The target is a polymerase nucleotidyl transferase domain-containing protein from Candidatus Woesearchaeota.

Target sequence: MSRDLRRFSRLKNEIKQLIGKNLLDIVIFGSYSRGKIWPNDIDICIILKEVSKNVINNINKGLNGVADEKTHISYLSAENFFTDFHSLSKTVLFEGISLISGEAISKRYGLSSYCLYTYKLPKDDNVKRVRFVYLLKGRVKEKGMVEQLGGRFVSNGTFLVPVSKDAEMMAIFDQWKIRFTRRKVLLMD

Starting minibinder sequence: EELEEVSSSGSASVARLRGRVPILVVDDDDDDDESEAERELLQILADYMYAVEKNGRSGDRASRRRIRRRFLRSLREFARRHRRR

Computed backbone of the complex, before any changes:
């Protein structure tokens, strides 16, 4: 189980101190927010009232030695986040977690983020088909992996899993070599 | 239980689960060419998020329900316009 928001307390506090009242939020996203146990990179989006080159340069300079080289920091203004909805804003909404509130960004808007998996079982390996179905759906009185990860099936061969568990589900499909597609879904609560 | 895609245009679509809960599909697999439908859907979403933020902590339940209903109406209208594409 991740205790990882506490691991960002120093970084959060340094950002707050450097920026002050211009700071609106600090959002972690990327593979960390999708549940990867050993993420290679840490992705942070700092949301500001106003963004300028000087502001960004000062923040980056002040974070030298606090944020390691595997930490990638991006910046958005409040205006760009809501009115010029571009790819970073989509990512922040879908999978972002506020280091200030501790909650998913999507929850702010009564939305829940899922990954929609659709898979095709191999036709020429009946044992693999049966075992994989048992893994995902479980057997009598046993929870399958989809349910264990907080997901649910929506039709045969198609299920939802919370975005925070996407990395775990992806690893299962990678291990088993089952063909699948994955789409990003926001559900209203 | 059945997932039905109500509309689709590139990576953006609106789907219905059990006929009740709208499912908003936000696909980031699109390359450089965002479709006109995707931009429209994202604008509906952005307008909703803005309305939620403007309503803020001082908003009452009636205002929150009104914002939610307007958002759902916009999504249904979007789905109708793009159903046959």
């Amino acid at each position: 189980m991740s205790r990882d928001l506490r691991r960002f307390s120093r970084l959060k506090n340094e950002i707050k101190q450097l920026i002050g009242k211009n700071l609106l939020d600090i959002v972690i996203f990327g593979s960390y927010s999708r549940g990867k146990i050993w993420p290679n990179d840490i992705d942070i989006c700092i949301i500001l009232k106003e963004v300028s080159k000087n502001v960004i340069n000062n923040i980056n300079k002040g974070l030298n030695g606090v944020a390691d080289e595997k930490t990638h920091i991006s910046y958005l203004s409040a205006e760009n986040f809501f009115t010029d909805f571009h790819s970073l804003s989509k990512t922040v909404l879908f999978e972002g977690i506020s280091l200030i509130s501790g909650e998913a960004i999507s929850k702010r808007y009564g939305l829940s983020s899922y990954c929609l998996y659709t898979y095709k079982l191999p036709k020429d390996d009946n044992v693999k088909r049966v075992r994989f179905v048992y893994l995902l759906k479980g057997r009598v009185k046993e929870k399958g992996m989809v349910e264990q990860l907080g997901g649910r099936f929506v039709s045969n061969g198609t299920f939802l899993v919370p975005v925070s568990k996407d990395a775990e589900m992806m690893a299962i499909f990678d291990q088993w070599k089952i063909r699948f597609t994955r789409r990003k879904v926001l559900l209203m609560d | 239980e059945e997932l039905e895609e109500v509309s689709s245009s590139g990576s953006a679509s609106v789907a219905r689960l059990r006929g009740r809960v709208p499912i908003l599909v936000v696909d980031d697999d699109d390359d450089d060419d965002e479709s006109e439908a995707e931009r429209e859907l994202l604008q509906i979403l952005a307008d909703y998020m803005y309305a939620v933020e403007k309503n803020g902590r001082s908003g009452d339940r009636a205002s929150r329900r009104r914002i939610r209903r307007r958002f759902l109406r916009s999504l249904r209208e979007f789905a109708r316009r793009h159903r046959r594409r």

All structures here are computer models, and the binding outcomes are predicted from them rather than measured.

## Mutant 1

The starting binder, our first parent, receives I to L at position 23, M to L at position 49 and E to Q at position 53. Predicted binding is essentially unchanged, and the parent stays.

On the binder's third strand, L23 only grazes target V185 and L187, where isoleucine packed. On its first helix, L49 loses target F81 but still lies against F82, F85, L93 and Y109. Binder Q53 keeps the hydrogen bond to target Y109, suggesting that this bond needs no charge.

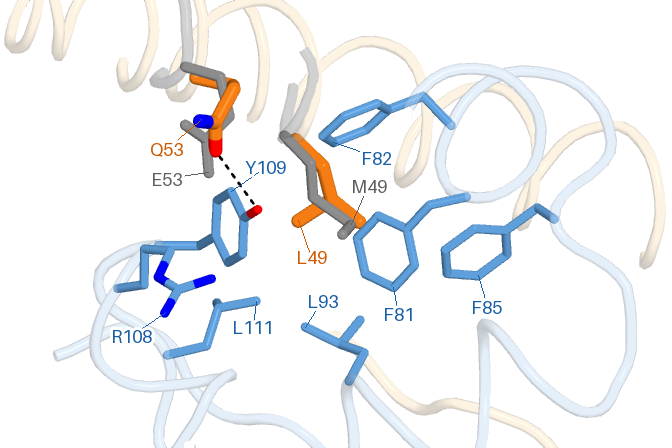
M to L at position 49 and E to Q at position 53 near target F82, F85 and Y109, with old side chains gray, new ones orange and target residues blue. Each close-up shows one of several predicted models, with close polar atoms joined by dashes; the discussion ignores those that don't recur across predictions.

## Mutant 2

The mutations are L to V at position 17, L to F at position 45 and E to D at position 53. This mutant is predicted to bind worse than the parent.

Binder V17 still meets target V154, and D53 preserves the glutamate's contacts. The clearest change is in the first helix, where L45 nestled against target F85 and L93 but F45 makes only glancing contacts. The rigid ring may fit this hydrophobic patch poorly.

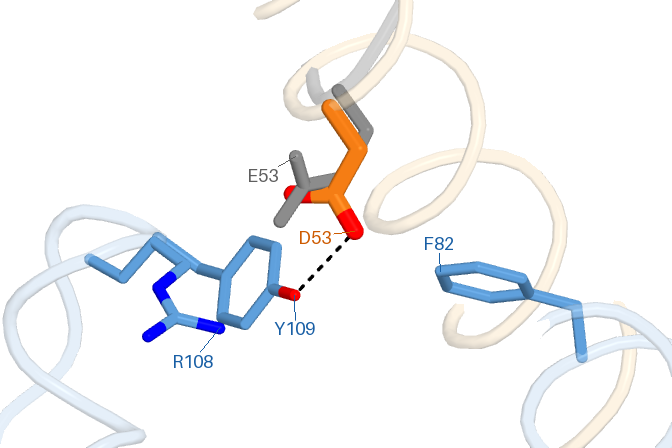
E to D at position 53, beside target F82, R108 and Y109.

## Mutant 3

Here we have L to E at position 3, I to A at position 23, V to Y at position 52 and R to Y at position 68. Predicted binding is far weaker.

Binder E3 and A23 give up hydrophobic packing, on target L116 and V154 and on target V185 and L187 respectively. In the binder's second helix, Y68 loses arginine's hydrogen bond to the target D189 backbone. Binder Y52 gains a backbone bond to target R108, apparently too little to compensate.

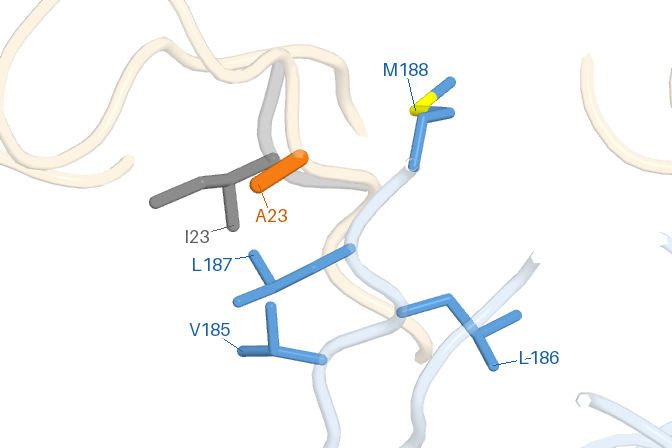
I to A at position 23, facing target V185 through M188.

## Mutant 4

This mutant combines V to S at position 25, V to F at position 26 and M to L at position 49. Predicted binding is improved, and it becomes the parent.

Binder V25 merely rested against target R183, whereas S25 hydrogen-bonds to it through both side chain and backbone. Binder F26 keeps its backbone pairing with target K184 but loses valine's packing on K90 and L186. Nearby, binder D28 switches its salt bridge from target K184 to R182. Since L49 brought no gain in mutant 1, the strand mutations are the likelier cause, though neither is isolated.

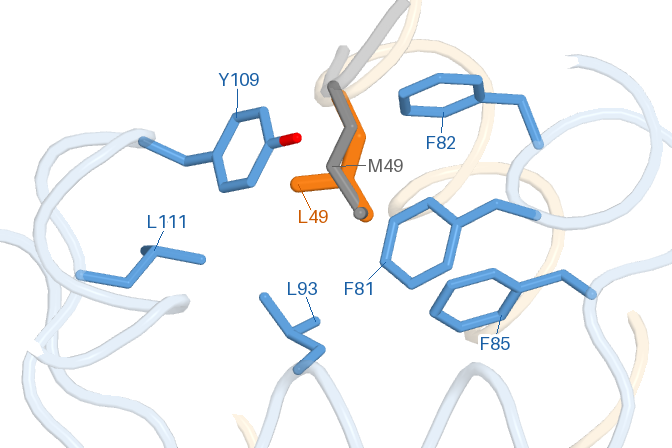
M to L at position 49, among target F81, F82, F85, L93 and Y109.

## Mutant 5

Next come D to L at position 28, E to D at position 34 and L to V at position 45. Together they are predicted to diminish binding.

Binder L28, in a loop, touches target K184 but cannot replace aspartate's salt bridge to R182. The shorter V45 reaches target F85 but no longer L93 or L186. With mutant 2, this suggests that leucine's size and shape suit position 45. Position 34 has little contact either way.

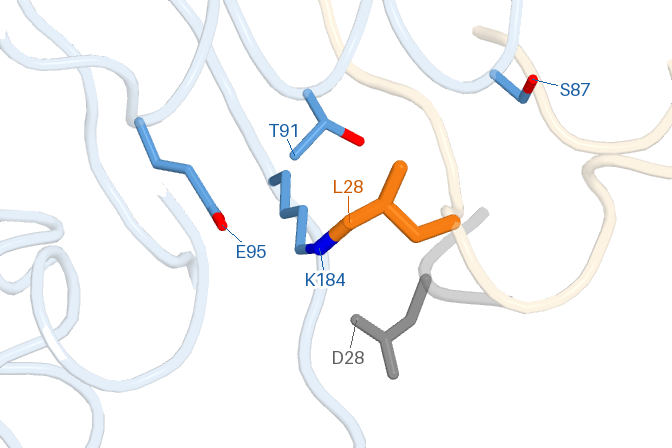
D to L at position 28 near target T91, E95 and K184, with the parent overlaid on the mutant's pose.

## Mutant 6

The parent takes E to D at position 2, I to T at position 23 and Y to R at position 48. Predicted binding is greatly reduced.

The model cannot place this binder reliably, so we reason from the parent. There, binder I23 covers target V185 and L187, while Y48 lies against target Y109 and hydrogen-bonds to its backbone. Polar replacements could disturb both sites. Binder E2 only brushed the target.

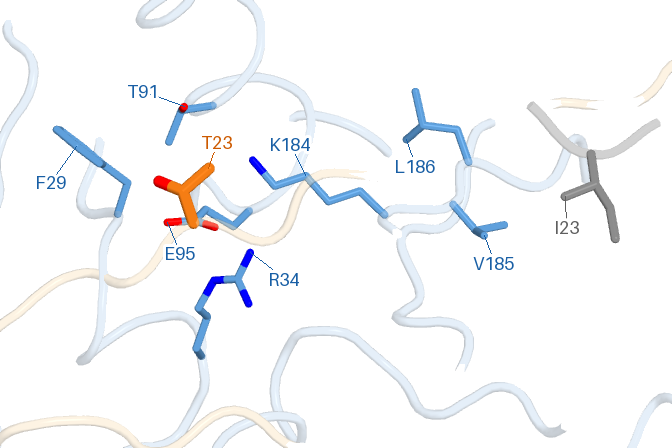
I to T at position 23, laid onto the parent's pose, with target K184, V185 and L186.

## Mutant 7

The mutations are V to T at position 21, L to E at position 24 and S to E at position 25. The mutant is predicted to bind much worse, and its placement is uncertain.

All belong to the binder strand that pairs with the target. In the parent, L24 bonds backbone to backbone with target L186, and S25 bonds to target R183. Adjacent glutamates may destabilize this strand, despite the target's basic residues nearby.

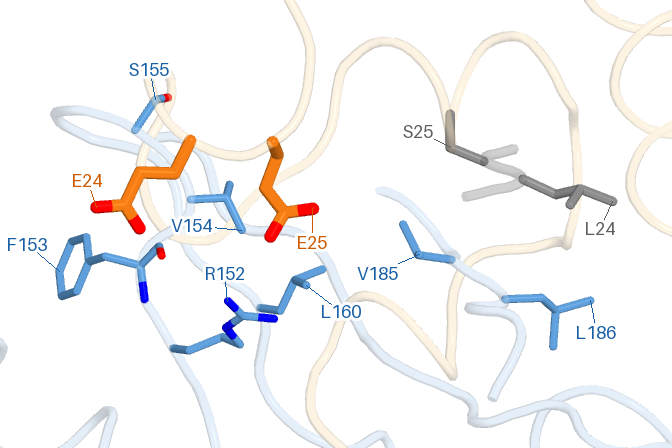
S to E at position 25 and L to E at position 24, laid onto the parent's pose, with target V154, V185 and L186.

## Mutant 8

This set is I to Q at position 23, F to Q at position 26, Y to M at position 48 and Y to G at position 50. Predicted binding drops sharply, and no dependable complex emerges.

Glutamine is probably a poor partner for target V185 and L187. Methionine lacks the hydroxyl of binder Y48, while glycine removes the ring that met target F82 and may loosen the helix. Their separate effects are unknown.

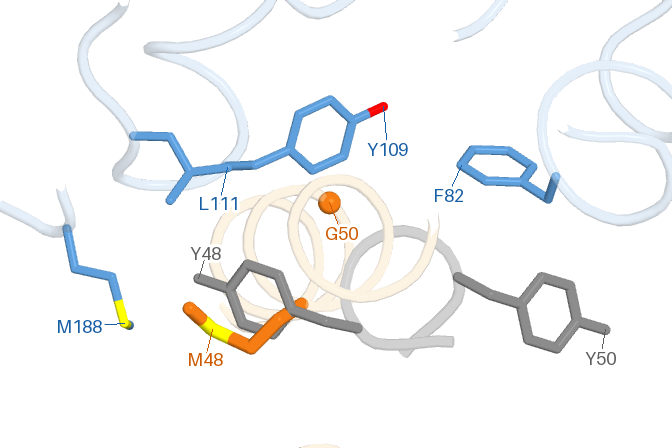
Y to M at position 48 and Y to G at position 50, laid onto the parent's pose, near target F82 and Y109.

## Mutant 9

Consider E to I at position 1, D to Y at position 30, E to Y at position 34 and R to G at position 68. Predicted binding is much weaker.

Binder I1 and Y30 gain packing on target V154 and S87 respectively, while Y34 makes only light contact. However, G68 loses the bond to target D189 and most contact with M188. Binder L3 and P22 also lose backbone bonds to target V154 and M188. As in mutant 3, removing R68 may be costly.

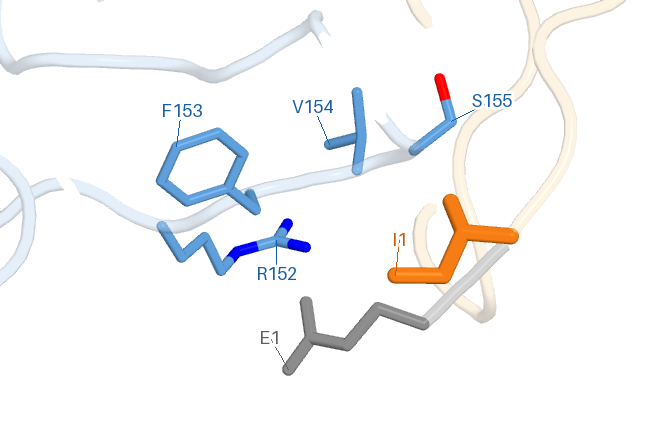
E to I at position 1, beside target R152 through S155.

## Mutant 10

Now the mutations are F to L at position 26, D to Q at position 27 and Y to F at position 48. Predicted binding is reduced.

Binder L26 no longer pairs with target K184, neutral Q27 loses the salt bridge to target R183, and D28's bridge to target R182 disappears too. Binder F48, lacking a hydroxyl, trades the bond and packing with target Y109 for contact with L111. These lost polar links plausibly explain the decline.

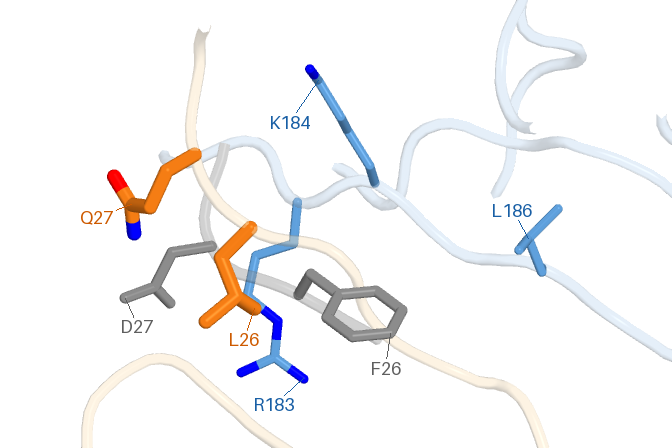
F to L at position 26 and D to Q at position 27, with target R183, K184 and L186.

## Mutant 11

This mutant carries I to T at position 23, D to N at position 28 and L to G at position 49. It is predicted to bind far worse, with no trustworthy placement.

Threonine again makes position 23 more polar, and asparagine removes the charge that paired with target R182. Glycine would leave a gap where binder L49 met target F82, F85, L93 and Y109. Any of these could contribute.

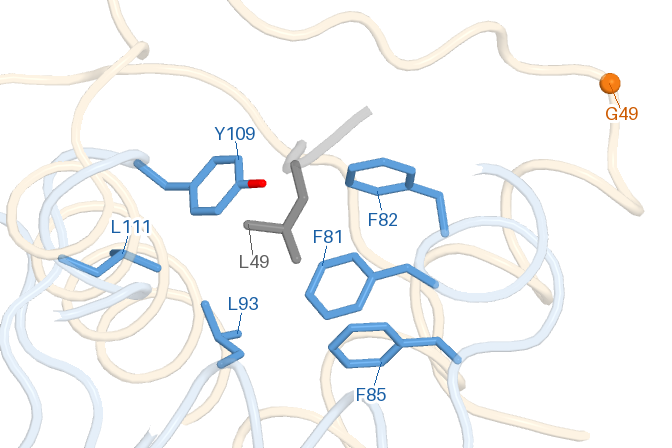
L to G at position 49, laid onto the parent's pose, among target F82, F85, L93 and Y109.

## Mutant 12

The mutations are I to W at position 23, D to Q at position 28, E to D at position 38 and V to M at position 52. Predicted binding is weaker.

Binder W23 and M52 keep their predecessors' packing partners. Q28, however, touches target R182 without a salt bridge, and D38 seems too short to reach target K90 as glutamate did. Binder L3 and P22 also lose backbone bonds. Keeping a charge may not suffice if its reach changes.

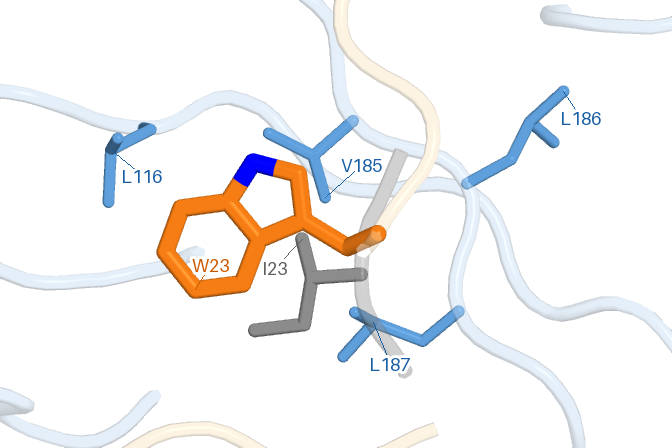
I to W at position 23, near target L116, V185 and L187.

## Mutant 13

Here the mutations are E to S at position 1, L to Y at position 17, I to L at position 23 and Y to H at position 50. The combination is predicted to boost binding and becomes the new parent.

On the binder's second strand, Y17 keeps leucine's packing on target R152 and V154, extends to L187 and adds a hydrogen bond to R152. Tyrosine suits such a mixed surface, offering both a ring and a hydroxyl. Binder L23 and H50 retain the earlier contacts, and S1 remains peripheral. Y17 is therefore the likeliest contributor, although it is not tested alone.

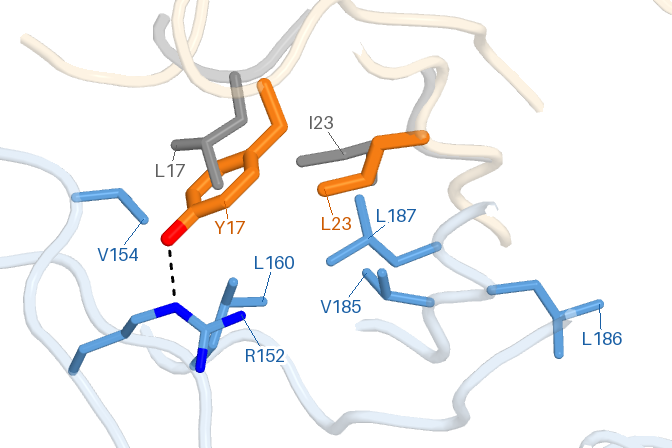
L to Y at position 17 and I to L at position 23, with target R152, V154, V185 and L187.

## Mutant 14

The parent receives S to G at position 9, A to R at position 15, R to N at position 18 and P to I at position 22. Predicted binding is reduced.

Binder N18 removes a potentially repulsive charge near target R152, while G9 and R15 add little contact. But I22 loses proline's packing and backbone bond with target M188, and binder E2 comes away from target V154. Proline may hold the strand in a shape suited to pairing.

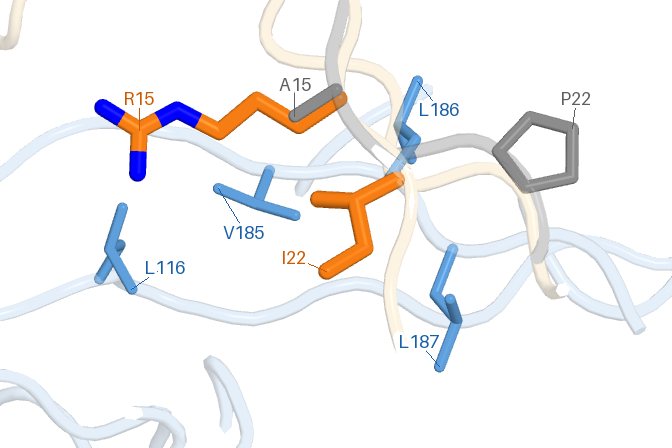
P to I at position 22 and A to R at position 15 near target L116 and L187, with the parent overlaid on the mutant's pose.

## Mutant 15

The mutations are A to Y at position 15, S to V at position 25, E to M at position 53 and R to E at position 80. This mutant is predicted to bind much worse.

Binder V25 packs against target R183 and V185 but forfeits serine's hydrogen bonds. M53 keeps target F82 but loses Y109, which glutamate, glutamine and aspartate all hydrogen-bonded. Binder Y15 only skims the target, and E80 has no stable contact. The missing hydrogen bonds are a plausible cause.

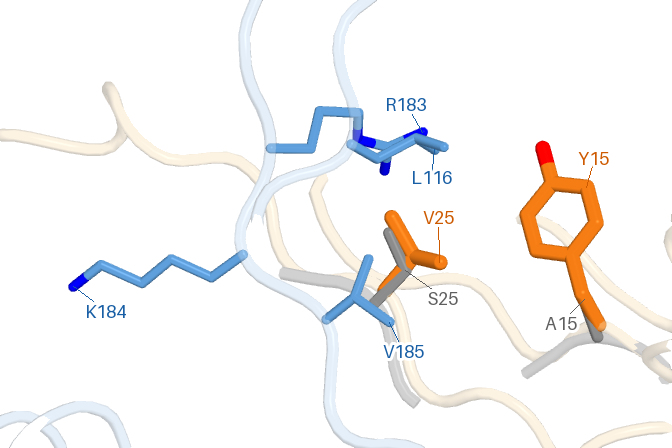
S to V at position 25 and A to Y at position 15, with target L116, R183, K184 and V185.

## What the target wants

The best design by predicted binding is mutant 13, which also carries the mutations of mutant 4.

Final sequence: SELEEVSSSGSASVARYRGRVPLLSFDDDDDDDESEAERELLQILADYLHAVEKNGRSGDRASRRRIRRRFLRSLREFARRHRRR

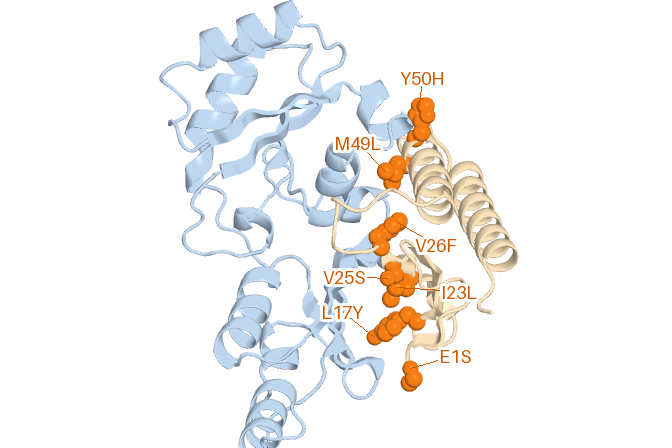
The final complex, with the target pale blue, the binder pale orange and side chains that differ from the start as orange spheres.

Because mutations come in groups, preferences at single positions are inferences. The predictions favor a binder strand paired with target K184 through M188, with proline at 22, leucine or isoleucine at 23, leucine at 24, serine at 25 and phenylalanine at 26. Beside it, they favor binder Y17 against target R152, and R68 at target M188 and D189.

On the first helix, they favor leucine at 45 and leucine or methionine at 49 for the target's hydrophobic patch around F82, F85 and L93. Binder Y48 and a hydrogen-bonding side chain at 53 engage target Y109. Acidic binder residues D27, D28 and E38 complement target R183, R182 and K90 respectively.

The predictions disfavor small or polar residues at binder position 23, glutamates within the pairing strand, glycine at helical contact positions, and neutralizing D28 or shortening E38.